# Side-chain swaps in a minibinder for a glyoxalase-like protein

The target is a glyoxalase-like domain-containing protein from Myxococcota, possibly just one domain of it.

Target sequence: MQHSVELVMMQAREVAPTAAFYVEALGFEHLGGDADGATLQRGSLQLVIQRDPEFTPASGPRVHVPVELPTLESVWEHDRASNPDLPGPQLAAGGIFEYLTRDPAGNVVRLKAPIPTSAPPTPR

The site combines a helical face (including Leu69, Glu73, Trp76 and Arg80), strand residues such as Leu91 and Phe97, and loops around Pro89 and from Ile115 to Ala119.

Starting binder, 88 residues: MRREAREELVEEFSRIFELLLSGEISPERFYELAAERARAKGLDATSEEFWRVIDRVIEDWADAYGSEFLARFLRENLRAAYEAIKRR

Here is the predicted structure of the unmutated complex.
């Protein structure tokens, strides 16, 4: 049985570097596209990036991306290299770390990384 | 503090920490519960010894997962919760 894919439309002044962020940093699959647009997918989340030379990003999250904790750490460390005052990941209800970042087009991306599923007792 | 009381505190903090990791309680609530248990055993919840007990619990869980960034994120969240409570 096929479950529905969540579709998120977003814009970017430059499609290629924006798509590369999702593919290389967040593990999306590049399904197709050209200089004017790209279609990406990761699990049940599909992104369609459309070129807009006049694009100005909004201040709130454009997309929520579930990732593994090492991925979230890598993105956070990269962002801190150029802006050490960026807020770190926040532990939210449900045992999930959340971190707000921006893709190369300036779209706000909320990363969600659950604490690993095996939570053994503290060894002593 | 006596060694036995410290080990009992480590066990109590570990149980509360499990609730934090499951998402049943917030980092602020974790601090409140841990502080309550520490005070019941005569340990000042602002002391270095209190935080060494918390750090021991965090490090043991992080070692079980094999993740240094898990420990780092948890420490930052618990310290931020403490700082938020302190400013109230």
């Amino acid at each position: 049985m096929q479950h529905s894919v969540e579709l998120v439309m977003m814009q970017a002044r430059e499609v290629a570097p924006t798509a590369a962020f999702y593919v290389e940093a967040l593990g999306f699959e590049h399904l197709g596209g050209d200089a004017d647009g790209a279609t990406l997918q990761r699990g049940s989340l599909q992104l369609v990036i459309q070129r807009d030379p006049e694009f100005t990003p909004a201040s709130g999250p454009r997309v929520h991306v579930p990732v593994e904790l090492p991925t979230l750490e890598s993105v956070w460390e990269h962002d801190r290299a150029s802006n050490p005052d960026l807020p770190g990941p926040q532990l939210a209800a449900g045992g999930i770390f959340e971190y707000l970042t921006r893709d190369p087009a300036g779209n706000v991306v909320r990363l969600k990384a659950p604490i690993p599923t095996s939570a053994p007792p503290t060894p002593r | 503090m006596r060694r036995e009381a410290r080990e009992e505190l480590v066990e109590e903090f570990s149980r509360i920490f499990e609730l934090l990791l499951s998402g049943e309680i917030s980092p602020e609530r974790f601090y409140e519960l841990a502080a309550e248990r520490a005070r019941a055993k005569g340990l000042d919840a602002t002391s270095e010894e209190f935080w060494r007990v918390i750090d021991r619990v965090i490090e043991d869980w992080a070692d079980a997962y094999g993740s240094e960034f898990l420990a780092r994120f948890l420490r930052e969240n618990l310290r931020a919760a403490y700082e938020a409570i302190k400013r109230r």

Every structure and binding outcome here comes from computation, not experiment. Each trial makes one swap in the binder and compares it with the parent, the best design so far.

## Trial 1: S22R

How does S22R fare against the parent?

Prediction: Far worse. Binder Ser22, in helix 1, only grazes target Gly94, and with arginine no reliable pose emerges. So slight a contact does not explain so large a loss. The parent stays.

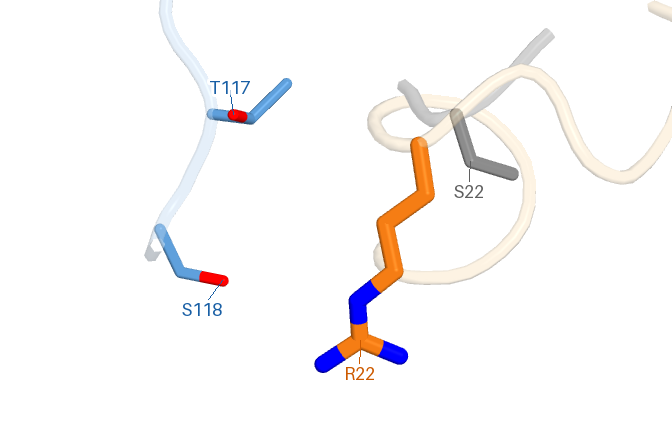
S22R near target Thr117 and Ser118, with the old side chain gray, the new one orange and target residues blue. Throughout, dashed lines are the polar contacts of just the one model drawn; only those that persist from model to model count as bonds in the text.

## Trial 2: N77I

True or false: N77I binds less tightly than the parent.

Prediction: True, by a wide margin. Binder Asn77, in helix 4, hydrogen-bonds to the backbone of target Pro89 and Leu91 and rests against Gln90 and Leu91. Isoleucine's side chain cannot form such bonds, which may be why the variant has no dependable pose. Asparagine stays.

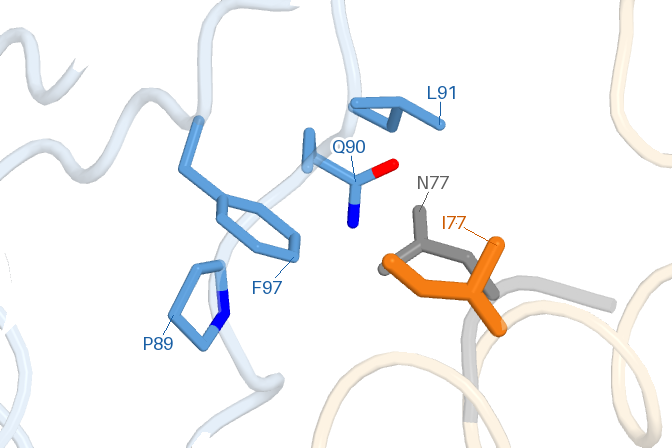
N77I with target Pro89, Gln90, Leu91 and Phe97.

## Trial 3: F69K

Is F69K expected to increase affinity?

Prediction: No, a large decrease is expected. Binder Phe69, in helix 4, lies against target Glu73. Lysine might seem a natural partner for that acid, but the complex becomes uncertain, suggesting that the ring's packing matters more than an opposite charge. The swap is dropped.

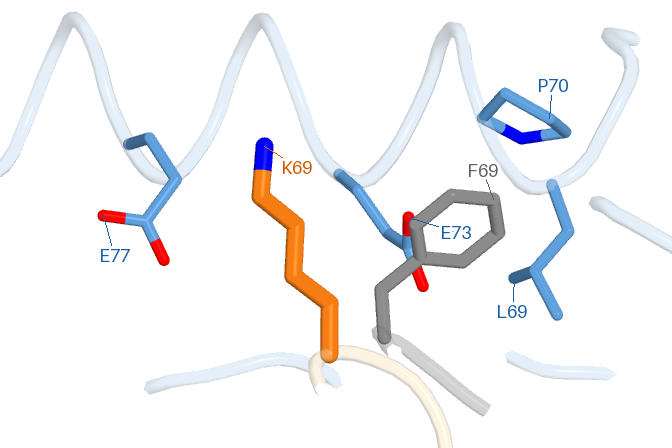
F69K with target Leu69, Pro70, Glu73 and Glu77.

## Trial 4: S22E

Is S22E bad news for binding?

Prediction: Yes, binding suffers. Glutamate replaces the serine that brushes target Gly94, and again no pose can be trusted. Both charges fail in this parent, so the sign of the charge is unlikely to be the cause. Serine remains.

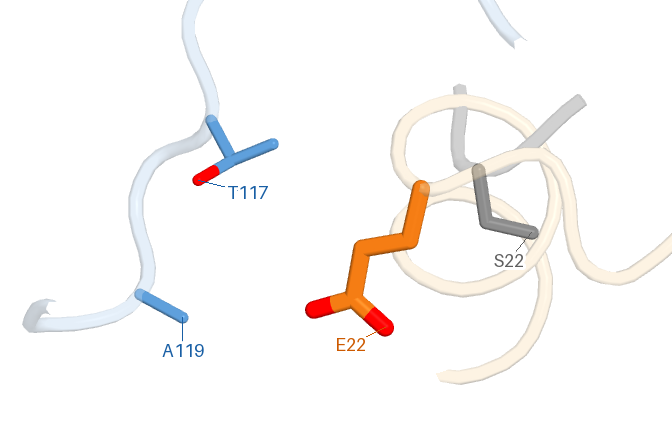
S22E near target Thr117 and Ala119.

## Trial 5: F69M

How does F69M compare with the parent?

Prediction: It fares worse. Methionine keeps the contact with target Glu73 and adds Leu69 and Pro70. Elsewhere, binder Ala64 leaves target Pro120, and binder Tyr65 loses its hydrogen bond to the Ser118 backbone. A flexible chain may seat the helix less well than a rigid ring, so phenylalanine is retained.

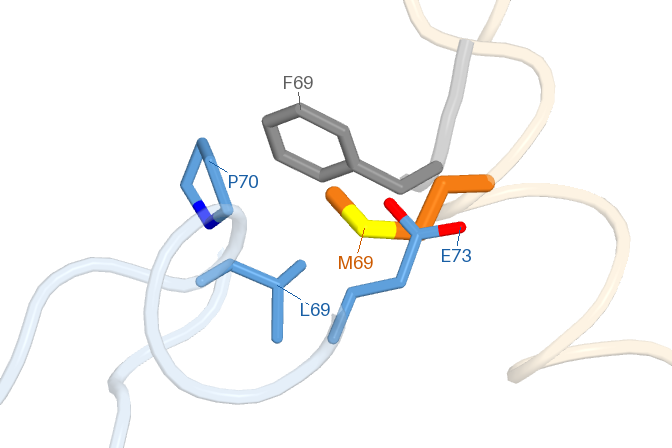
F69M with target Leu69, Pro70 and Glu73.

## Trial 6: L74R

True or false: L74R weakens binding.

Prediction: True, and greatly. Binder Leu74, in helix 4, sits against target Phe97, and the arginine variant finds no convincing pose. Burying a charge at this oily contact is probably too costly. The parent is unchanged.

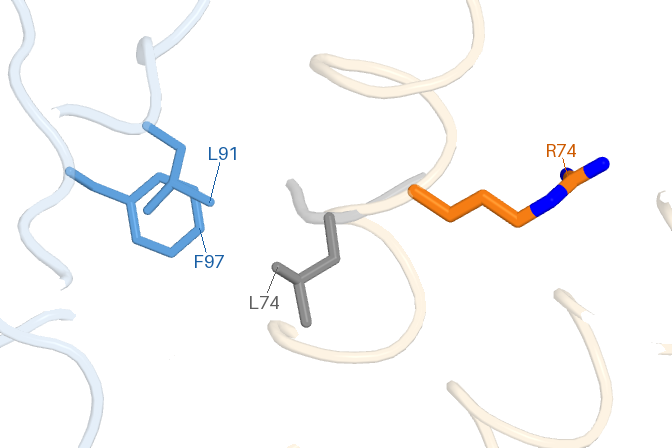
L74R laid onto the parent's pose, with target Leu91 and Phe97.

## Trial 7: L21A

Should L21A raise affinity?

Prediction: Yes, an increase is expected. Binder Leu21, in helix 1, touches target Ile115, and alanine still does. Binder Phe69 gains target Leu72 and Pro89, and binder Leu70 gains Pro116, while binder Tyr65 leaves Pro120 and binder Arg72 moves away from Trp76 and the like-charged Arg80. The smaller side chain may let the binder settle more comfortably. L21A becomes the parent.

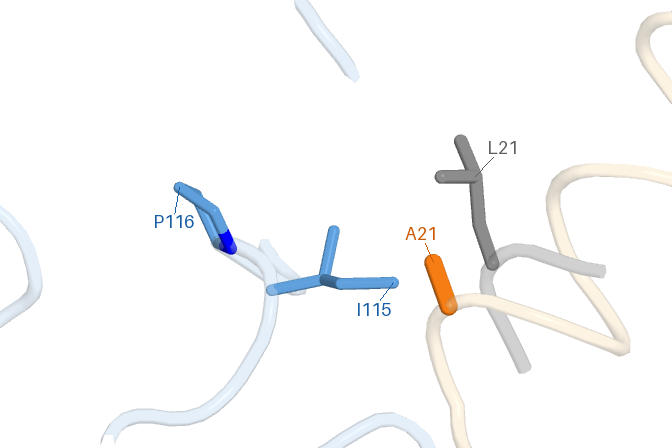
L21A with target Ile115 and Pro116.

## Trial 8: S67D

Does S67D spell trouble for binding?

Prediction: No, binding improves. Binder Ser67, in the loop before helix 4, skims target Leu69 and Glu73. Aspartate puts a like charge near Glu73, which hardly explains a gain. Nearby, binder Phe69 trades target Leu69, Leu72 and Pro89 for Glu77, binder Tyr65 reaches Ala119, and binder Arg72 regains Trp76.

Aspartate often stabilizes the start of a helix, and might do so here. The parent is now L21A/S67D.

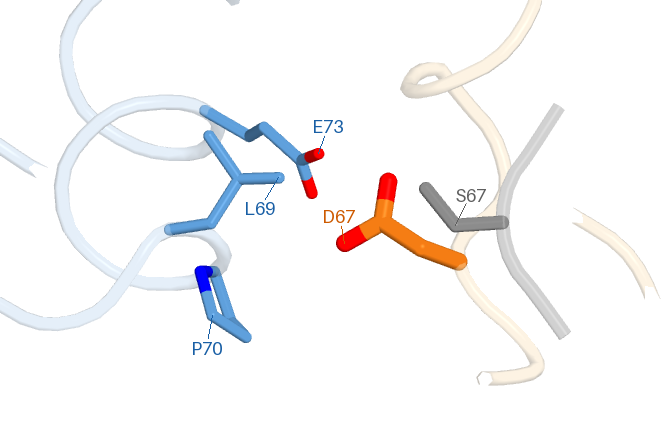
S67D with target Leu69, Pro70 and Glu73.

## Trial 9: R56E

How does R56E fare?

Prediction: About equally. Binder Arg56, in helix 3, has only marginal contact with target Arg124, and glutamate makes no lasting contact. The position seems too peripheral for a charge reversal to matter. The parent stands.

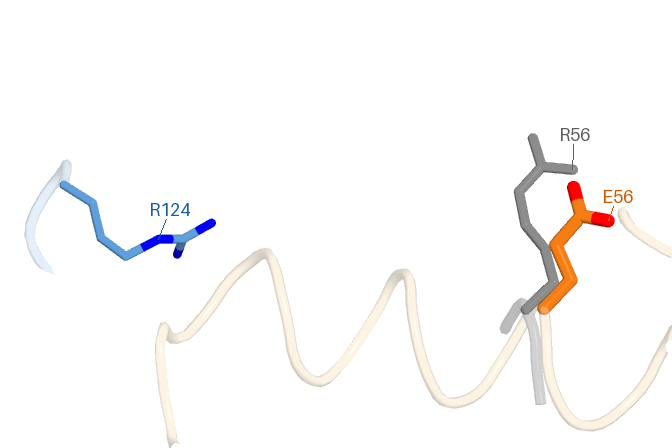
R56E with target Arg124.

## Trial 10: L70F

True or false: L70F loosens the parent's grip.

Prediction: True, severely. Binder Leu70, in helix 4, nestles against target Phe97 and Pro116. Phenylalanine keeps Phe97, loses Pro116 and spreads to Leu69, Leu72, Glu73 and Pro89, while binder Tyr65 loses Ala119 and binder Arg72 loses Trp76. The ring touches more of the target but probably crowds the interface. Leucine stays.

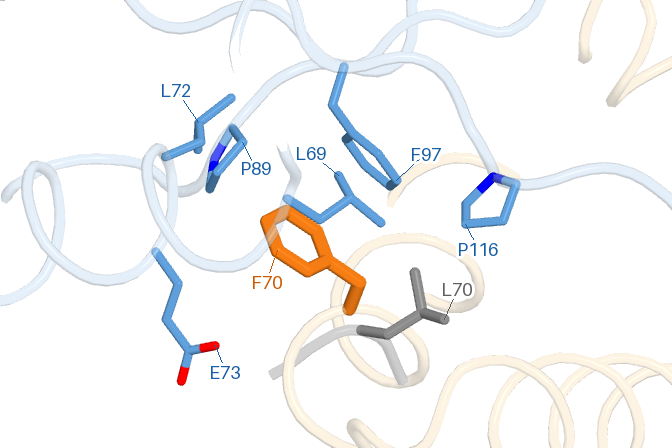
L70F with target Leu69, Leu72, Glu73, Pro89, Phe97 and Pro116.

## Trial 11: A21E

Is higher affinity expected from A21E?

Prediction: No, a decrease is expected. Glutamate gives up alanine's contact with target Ile115 for Thr117. Binder Glu76 gains a hydrogen bond to the target Gly88 backbone, but binder Trp61 and Tyr65 lose theirs to Pro116 and Ser118. Since alanine also beats leucine, this spot appears to favor a small side chain. Alanine is kept.

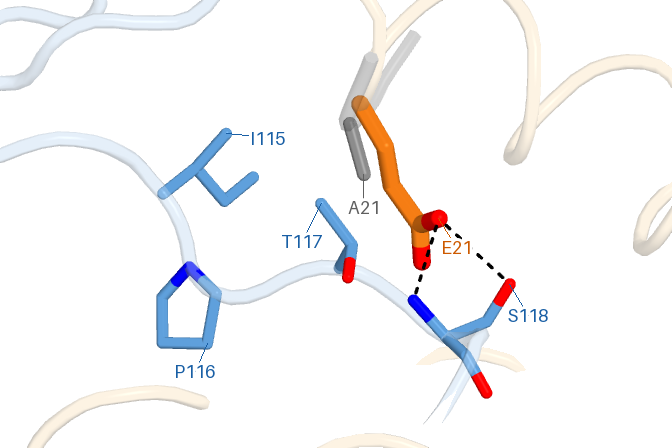
A21E with target Ile115, Pro116, Thr117 and Ser118.

## Trial 12: L74K

Is L74K bad news?

Prediction: Yes, binding suffers badly. Lysine replaces the leucine resting on target Phe97 and, like arginine, leaves no credible pose. Together they suggest that this hydrophobic contact cannot accommodate a long, positive side chain. Leucine remains.

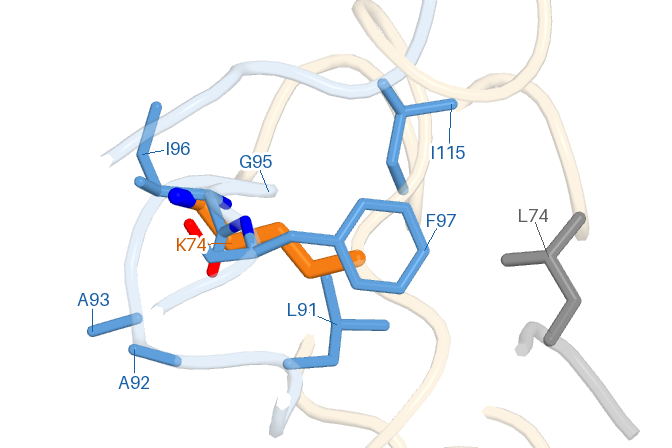
L74K laid onto the parent's pose, with target residues including Leu91, Phe97 and Ile115.

## Trial 13: F73V

How does F73V measure up to the parent?

Prediction: It fares worse. Binder Phe73, in helix 4, spans target Leu69, Glu73, Trp76, Gly88, Pro89 and Phe97. Valine reaches only Pro89 and Phe97. Binder Phe69 shifts onto target Leu69 and Pro89, apparently without making up for the missing ring. The swap is discarded.

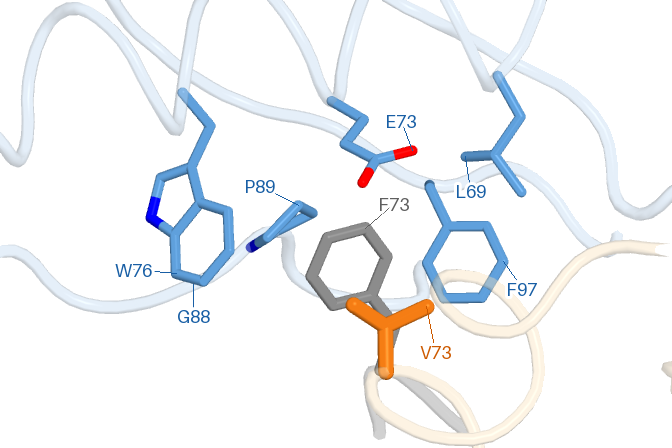
F73V with target Leu69, Glu73, Trp76, Gly88, Pro89 and Phe97.

## Trial 14: R56L

True or false: R56L binds less tightly than the parent.

Prediction: False; binding is roughly equal. Leucine loses arginine's faint contact with target Arg124 and forms no stable replacement. Positive, negative and nonpolar side chains all perform similarly here, as fits a position outside the main interface. Arginine stays.

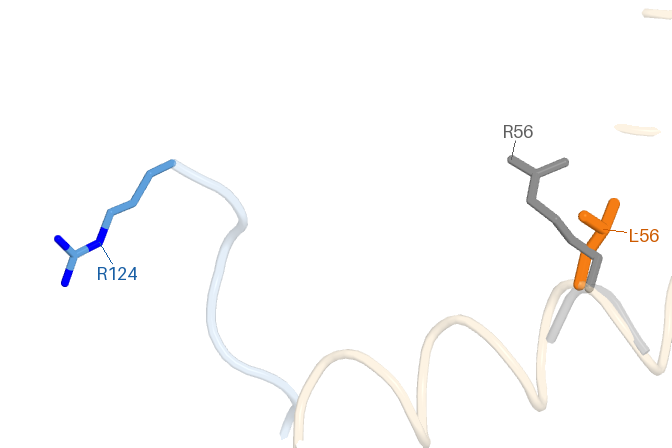
R56L with target Arg124.

## Trial 15: F73M

Is F73M expected to strengthen binding?

Prediction: No, it should weaken it. Methionine is longer than valine, yet it too holds only target Pro89 and Phe97, giving up Leu69, Glu73, Trp76 and Gly88. Binder Phe69 again slides from target Glu77 toward Leu69 and Pro89. Hydrophobicity alone seems insufficient without the broad, flat ring, which is retained.

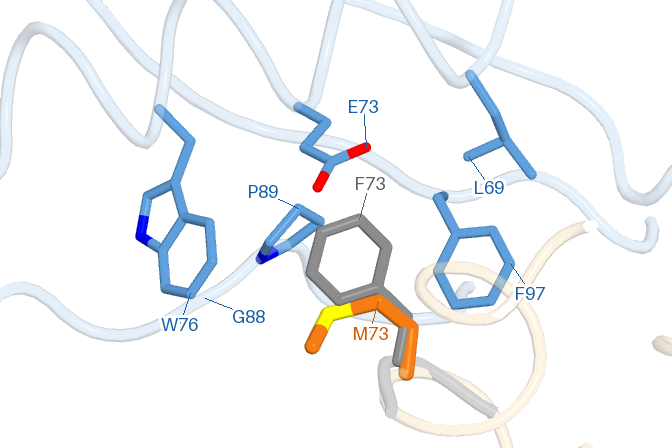
F73M with target Leu69, Glu73, Trp76, Gly88, Pro89 and Phe97.

## Trial 16: D60E

Does D60E hurt binding?

Prediction: No, it is about neutral. Neither aspartate nor glutamate at this position in binder helix 3 keeps in touch with the target. The swap preserves the charge and merely lengthens the side chain, so little effect is unsurprising. The parent carries on.

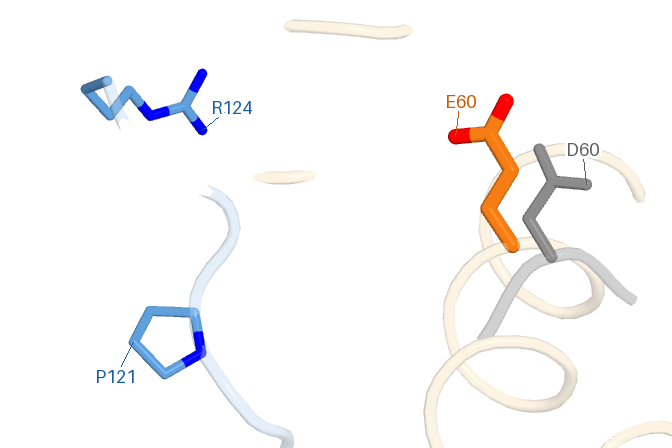
D60E with target Pro121 and Arg124.

## Trial 17: L70Y

How does L70Y fare against the parent?

Prediction: Far worse. Where binder Leu70 fits against target Phe97 and Pro116, tyrosine gives no reliable pose. Both aromatic replacements do badly, pointing to a space too tight for a ring, and tyrosine also brings a hydroxyl into oily surroundings. Leucine is kept.

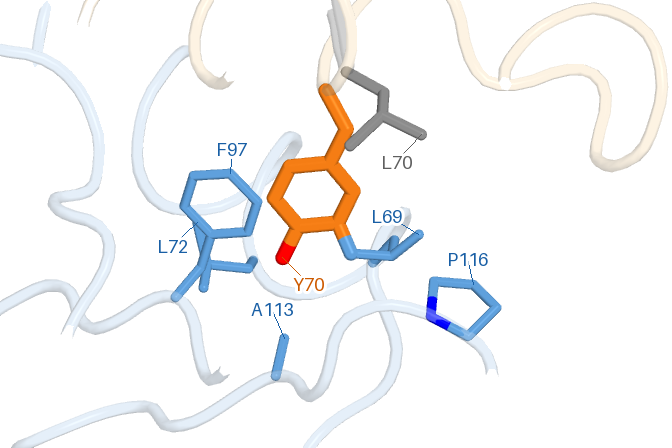
L70Y with target Leu69, Leu72, Phe97, Ala113 and Pro116.

## Trial 18: S22R

True or false: S22R, made in the L21A/S67D parent, weakens binding.

Prediction: False; it binds more tightly. Binder Ser22 now grazes target Thr117. Arginine lightly touches both Thr117 and Gly94, and binder Leu74 gains target Ile115.

The same swap does far worse in the starting design, so its effect appears to depend on L21A, S67D or both. The light contacts do not explain the reversal. S22R is carried forward.

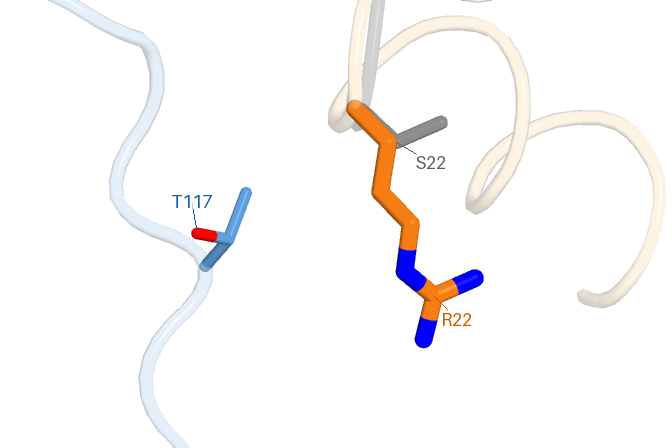
S22R with target Thr117.

## Trial 19: W61Y

Should W61Y increase affinity?

Prediction: No, little change is expected. Binder Trp61, in helix 3, lies along target Ile115, Pro116 and Thr117 and hydrogen-bonds to the Pro116 backbone. Tyrosine covers only Ile115 but keeps that bond, so either ring seems to supply the essentials. Tryptophan stays.

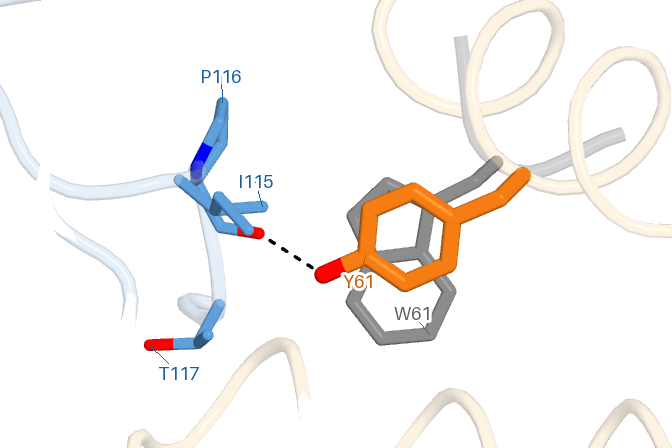
W61Y with target Ile115, Pro116 and Thr117.

## The best design

The best design is L21A/S22R/S67D, predicted to bind far better than the start, with a confidently modelled interface.

Final sequence: MRREAREELVEEFSRIFELLARGEISPERFYELAAERARAKGLDATSEEFWRVIDRVIEDWADAYGDEFLARFLRENLRAAYEAIKRR

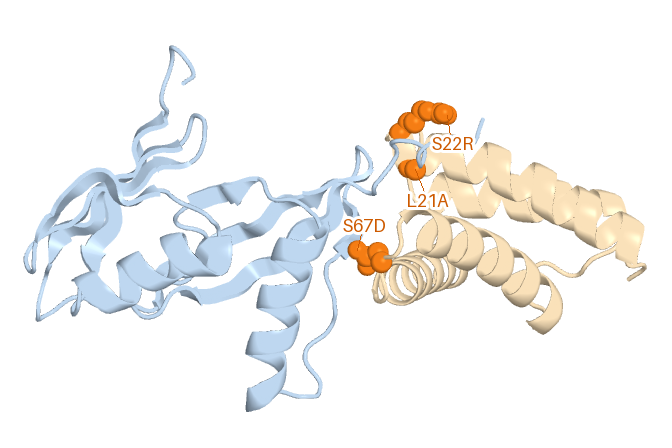
The final complex, with the target pale blue, the binder pale orange and the side chains that differ from the start as orange spheres.

## What this target wants from a binder

The predictions favor an interface built on binder helix 4. Leu70 and Leu74 supply aliphatic packing against target Phe97, and Phe73 spreads a ring from there to Trp76. Phe69 covers the target's helical face better than methionine or lysine, and Asn77 bonds to the backbone of target Pro89 and Leu91.

Along the target's Ile115 loop, the predictions favor a small residue at binder position 21 and accept either tryptophan or tyrosine, both hydrogen-bond donors, at 61. Binder Tyr65 also bonds to this loop, and binder Leu20 and Pro27 cover target Leu91, though none of these is tested by a swap. At the edges, binder Asp67 is favored, as is Arg22 once Ala21 and Asp67 are present. Binder positions 56 and 60 matter little in the swaps tried.

The predictions argue against rings at binder position 70, positive charges at 69 or 74, glutamate at 21, smaller or more flexible replacements at 73, and losing the hydrogen bonds at 77.